# Reshaping a minibinder against HisIE

The starting design was an 80-residue minibinder that laid its strands and a long loop across a sequence from the bacterial histidine biosynthesis bifunctional protein HisIE. All structures and binding effects described here were computed, not measured in a laboratory.

Target: MTNYKIDFSKGLVPAILQDNQTKQVLMLGYMNQEAFDKTIEDGVVCFYSRSKQRLWTKGETSGHTQRVKDIHVDCDNDTILIDVIPNGPTCHTGSPKLF

Starting design: GAYDDGLLEFAATVEEIPADGDNPPRVLLRMRTKQPMRLRPVEKAKSDSDDAYRLESASVSRDADGFYLYDLKFVRMEPQ

Predicted structure:
Amino acid sequence: MTNYKIDFSKGLVPAILQDNQTKQVLMLGYMNQEAFDKTIEDGVVCFYSRSKQRLWTKGETSGHTQRVKDIHVDCDNDTILIDVIPNGPTCHTGSPKLF
Amino acid sequence: GAYDDGLLEFAATVEEIPADGDNPPRVLLRMRTKQPMRLRPVEKAKSDSDDAYRLESASVSRDADGFYLYDLKFVRMEPQ
Repeated sequence: MTNYKIDFSKGLVPAILQDNQTKQVLMLGYMNQEAFDKTIEDGVVCFYSRSKQRLWTKGETSGHTQRVKDIHVDCDNDTILIDVIPNGPTCHTGSPKLF
Repeated sequence: GAYDDGLLEFAATVEEIPADGDNPPRVLLRMRTKQPMRLRPVEKAKSDSDDAYRLESASVSRDADGFYLYDLKFVRMEPQ
């Protein structure tokens, strides 16, 4: 349990998502320990919502989840950058009216 | 890509800037990186998330040791 050393002792840690291929900075959100652990376990990005005070998996309603490719932690262990492979909006099922 | 060795080495600091009148909440992220970053602001798009920020603006400079100094300003996205 020492692959990532992240300091959650002062509260939430910002996490930046970057598209692994385009290198576009997609967004910034916050994580607590539970959100980070869920991200590792599920292989898709999970944040903590301060406004709703609960975990929130990016793309859980839209289907546009963010697959974790790699994780970088800054030298002070209080900022996370995640390389992601975004799931496309429509490409994984084709048609909802399959027979 | 921008991280030719597949490893990003960086130091970062974060400052939260709360809403102030008509100014929405922002996060100022300062990064010092050994490798350059490719930075493209994301246009305002539909989002199923709250408590999330998009990159509004970015600037870069070099320090005396040749590291890249990035100033990244994120702005809170409108919920749903």

The binder's first strand set F10 against target H72, V73 and L81, while binder Y53 paired backbones with target L28. The long loop ran from target K23–V25 to R50, W56 and K58. Each mutant was compared with the current lead, initially this design.

## The long loop and neighboring strands

The first mutant carried D to E at position 51 and R to L at position 76, and was predicted to bind about as well as the current lead. The longer acid kept the salt bridge to target R50, though it stopped resting on target S49. Position 76 had no steady contact in either form. Neither substitution was kept.

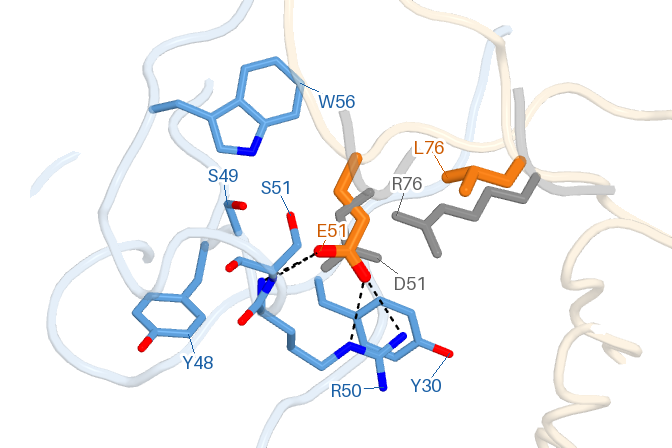
D51E and R76L with target S49, R50 and W56; old side chains are gray, new ones orange and target residues blue. Throughout, dashed lines are the polar contacts of just the one model drawn; a bond that most other predictions lack is treated as absent in the text.

Next came R to E at position 40 with F to L at position 74. The predicted call was enhanced binding, and this became the current lead. R40 had leaned on target Q24, whereas E40 made a backbone hydrogen bond to it and touched target P96. The smaller L74 traded target V25 and L28 for M27. The pose also shifted, so neither substitution could be credited alone.

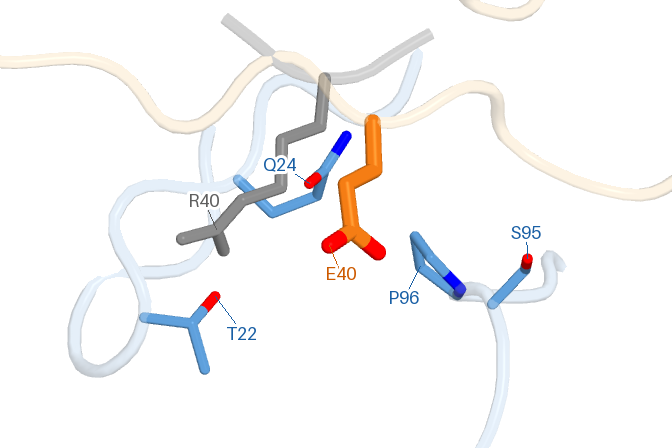
R40E with target Q24, S95 and P96.

A to S at position 11 with D to E at position 48 was computed to be beneficial, and both were carried forward. Position 11 only grazed the target either way. Like D48, E48 formed a salt bridge with target K58 and hydrogen bonds to the G59–E60 backbone, but it also lay against target W56 and T61. The extra methylene plausibly improved the fit.

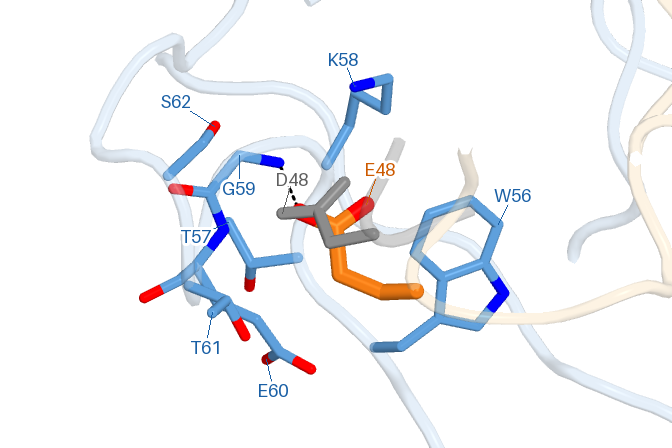
D48E with target W56 through S62.

A to K at position 2 with E to K at position 48: a worse predicted binder, so the current lead stayed. Position 2 remained without steady contact. K48 lost the glutamate's bonds and only brushed target K58, as might be expected between like charges.

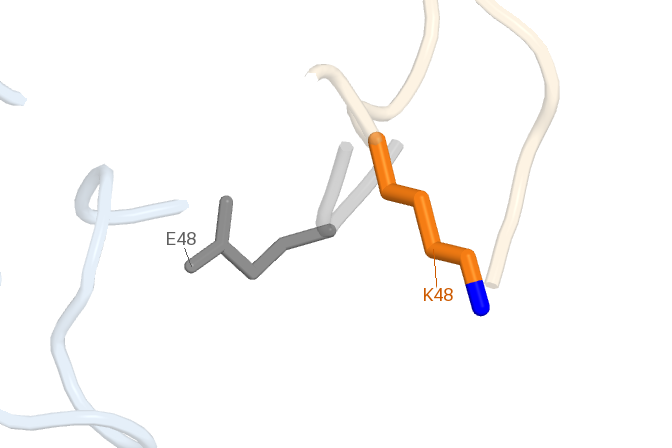
E48K, with the old binder overlaid on the new pose and no target residue near enough to draw.

The mutant with L to D at position 7 and E to L at position 48, modelled with the target, seemed a far weaker binder and was dropped. Neither residue at position 7 held a contact. L48 touched only target T61, and its hydrocarbon side chain could replace neither the salt bridge nor the hydrogen bonds.

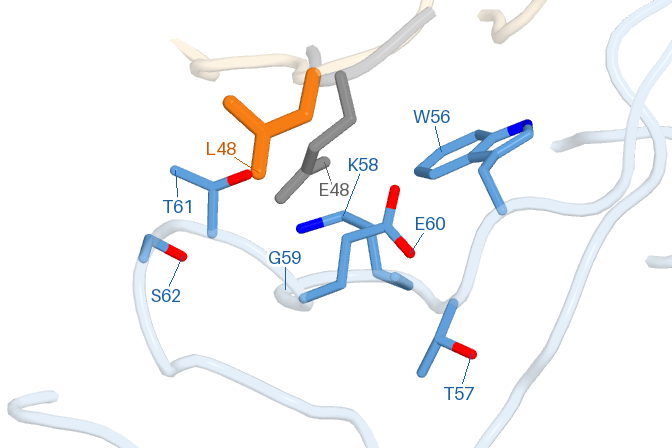
E48L with target W56 through S62.

L to K at position 29 with E to D at position 43 gave a far worse predicted binder than the current lead, which stood. Position 29 gave up hydrophobic contact with target I16 for a hydrogen bond to T79. The shorter D43 lost both the contact with target S95 and the backbone bond to P96. Binder F10 also lost its backbone bond to target C75.

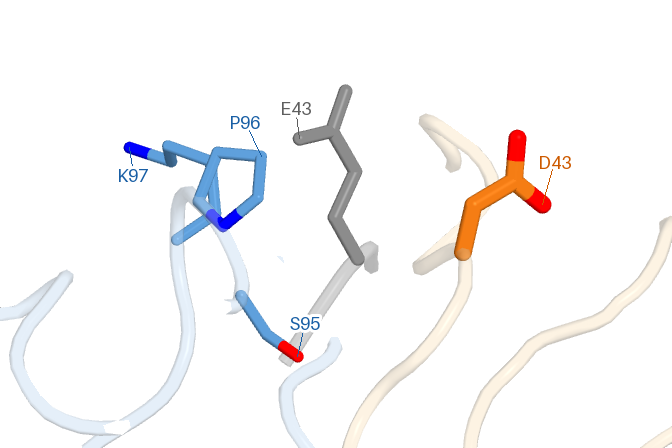
E43D with target S95, P96 and K97.

## Strand contacts and the loop between them

For A to P at position 2 with L to E at position 55, the predicted call was sharply reduced binding, and neither was kept. Position 2 again made no steady contact. L55 had rested on target V25 and paired backbones with L26, but E55 did neither. A charge probably suited this hydrophobic spot poorly.

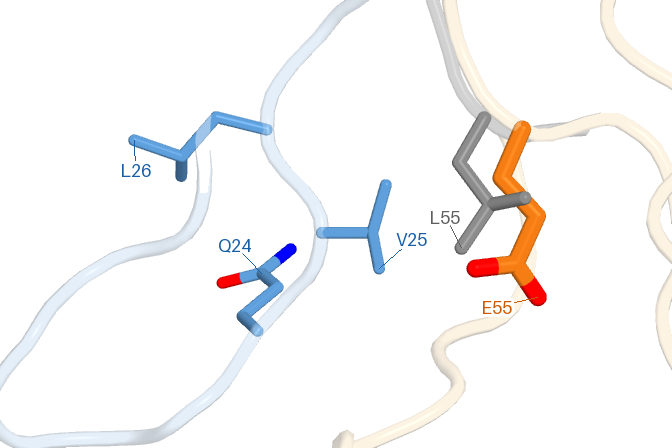
L55E with target Q24, V25 and L26.

A to K at position 12 with L to F at position 72 was computed to be highly detrimental and was discarded. K12 gained salt bridges to target D74 and D78 but lost alanine's backbone bond to D74, while F72 met target V25 more fully. The pose shifted, and binder F10 lost hold of target H72, C75 and T79. The added bulk may have displaced the first strand, outweighing the new charge pairs.

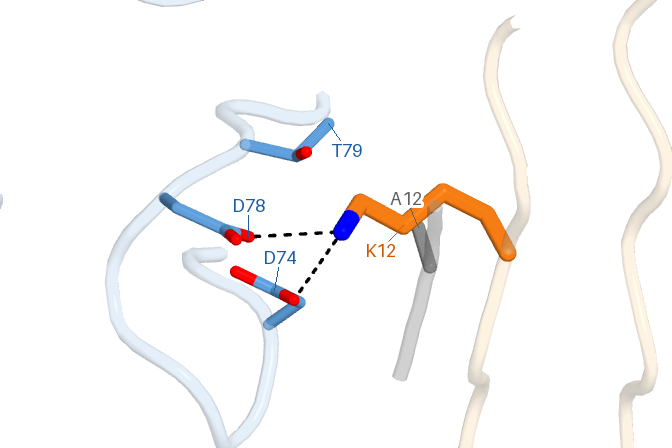
A12K with target D74, D78 and T79.

E to L at position 9 with V to I at position 42: a worse modelled binder, also set aside. Position 9 had no steady contact before or after. V42 had nestled among target L26, P96, K97 and L98; I42 exchanged L98 for Q24. Binder L55 also left target V25, though the contacts did not single out a cause.

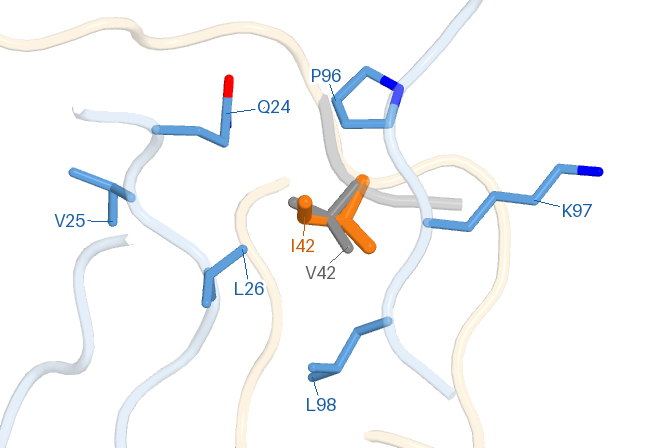
V42I with target Q24, L26 and P96 through L98.

The mutant with E to R at position 40 and S to T at position 49 appeared far weaker in the model and was not adopted. Restoring arginine kept the backbone bond to target Q24 but lost P96. Binder T49 retained serine's contacts with target S49 and W56 and added a hydrogen bond to S51. Binder V42 slipped off target L26, but these modest changes hardly explained so large a drop.

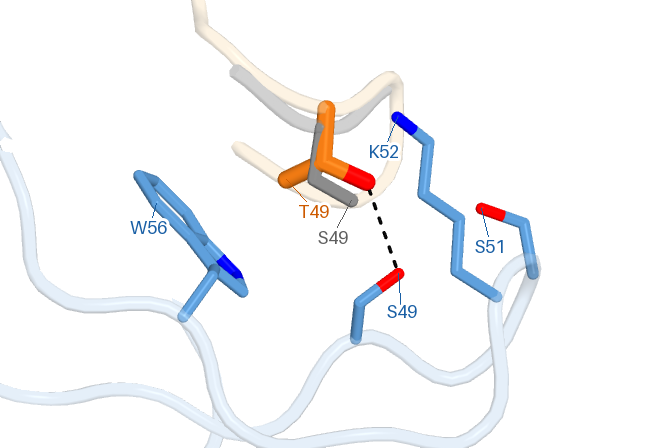
S49T with target S49, S51, K52 and W56.

R to S at position 38 with E to M at position 48 gave a worse predicted binder, leaving the current lead in place. S38 kept the backbone bond to target K23 but lost those to V25 and G94. M48 held no steady contact, suggesting that length without the carboxylate was not enough.

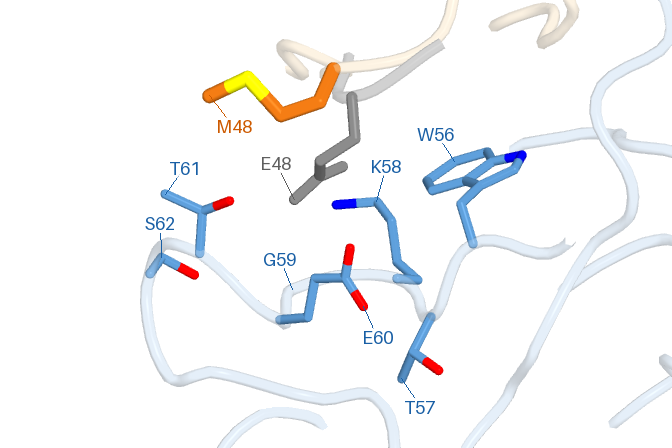
E48M with target W56 through S62.

For L to V at position 39 with R to Q at position 76, the predicted call was enhanced binding, and this mutant became the current lead. L39 had pressed on target V25, which V39 only skimmed, and position 76 still had no steady contact. Any benefit was probably indirect: binder M31 reached target I16, R38 hydrogen-bonded to target Q24, and L74 gained target L28, although contacts with target Q18 were lost.

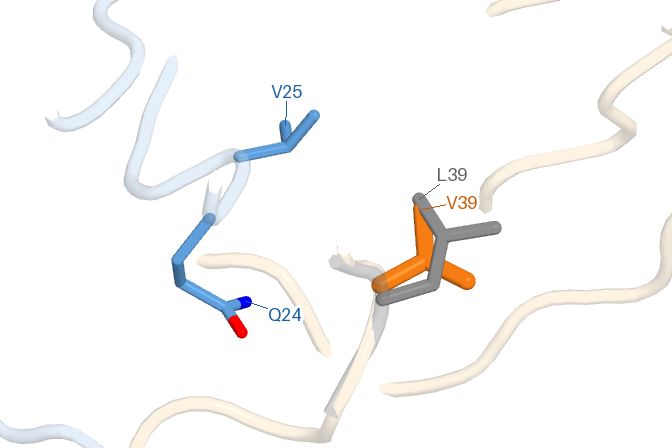
L39V with target Q24 and V25.

## The first strand and loop side chains

V to A at position 14 with V to I at position 42 was computed to be neutral and was not kept. The smaller A14 nearly let go of target P14, and I42 again swapped target L98 for Q24. New backbone bonds from binder K44 and K46 to the target may have compensated.

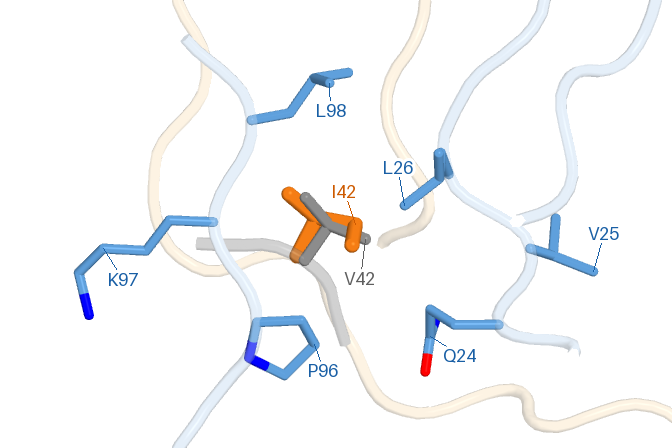
V42I with target Q24, L26 and P96 through L98.

A to E at position 52 with Y to R at position 53: a worse predicted binder, so neither was carried forward. E52 kept alanine's contact with target W56 and added M27 and a salt bridge to K58. R53 preserved the backbone pairing with target L28 but brought positive charge near target R50. That repulsion may have contributed, as may the loss of binder A12's bond to target D74.

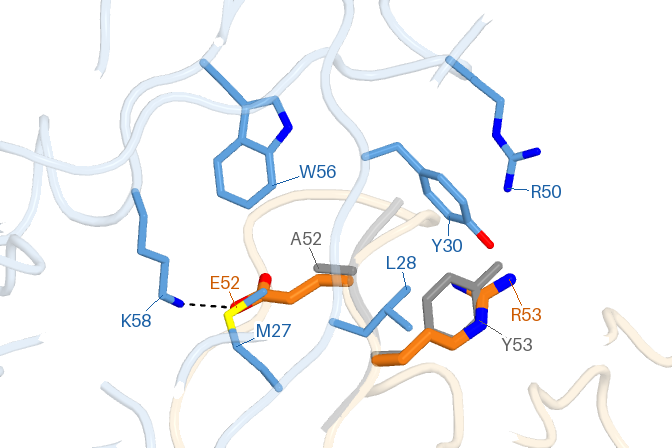
A52E and Y53R with target L28, R50, W56 and K58.

The mutant with R to M at position 38 and R to K at position 54 seemed no different as a binder when modelled, and the current lead stayed. M38 lost a hydrogen bond to target Q24 but kept both backbone bonds to K23 and V25, suggesting that these mattered more than the charge. Position 54 remained marginal to the interface.

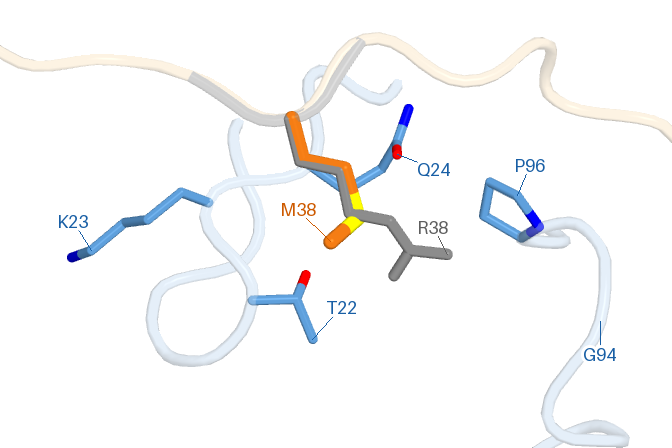
R38M with target K23, Q24 and G94.

F to Y at position 10 with S to L at position 11 was predicted to bind about as well as the current lead and was not adopted. Y10 occupied much the same site as phenylalanine and added hydrogen bonds, including one to target T79, while L11 reached target D76. The cost of stripping water from the hydroxyl may have offset those gains.

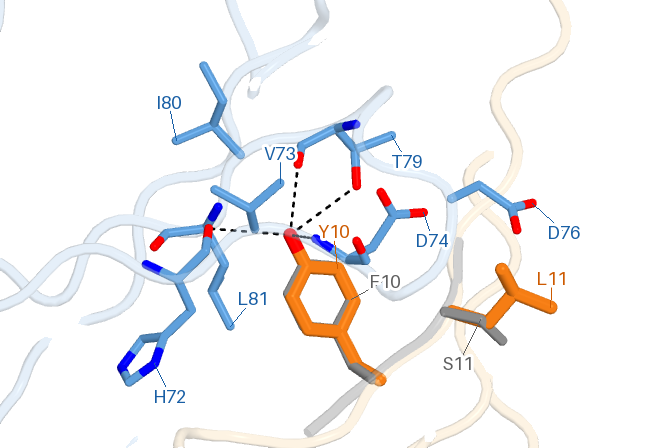
F10Y and S11L with target H72, D74, D76, T79 and L81.

## The interface as a whole

The best design combined A11S, L39V, R40E, D48E, F74L and R76Q. It was predicted to bind far better than the start, with a confidently modelled interface.

Final design: GAYDDGLLEFSATVEEIPADGDNPPRVLLRMRTKQPMRVEPVEKAKSESDDAYRLESASVSRDADGFYLYDLKLVQMEPQ

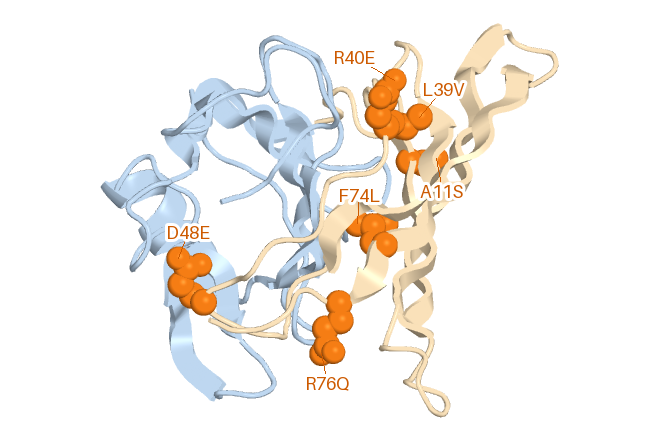
The final complex, with the target pale blue, the binder pale orange and side chains that differ from the start as orange spheres.

The predictions favored an acid, preferably glutamate, at binder position 48, facing target K58 and the G59–T61 backbone. They favored an aromatic ring at position 10 and a small residue at 12, keeping the first strand bonded to target D74 and C75. Hydrophobic side chains suited positions 29, 42, 55 and 74, against target I16, L26, V25 and M27 respectively. Glutamates at 40 and 43 held the loop by target P96, and an acid at 51 paired with target R50. At position 38, arginine and methionine both preserved the backbone bonds.

Because substitutions came in pairs, individual effects remained inferences. Still, the predictions argued against removing the acid at 48, putting charge at 29 or 55, adding bulk at 12 and 72 together, or placing a positive side chain beside target R50. New salt bridges did not rescue mutants that lost existing backbone bonds.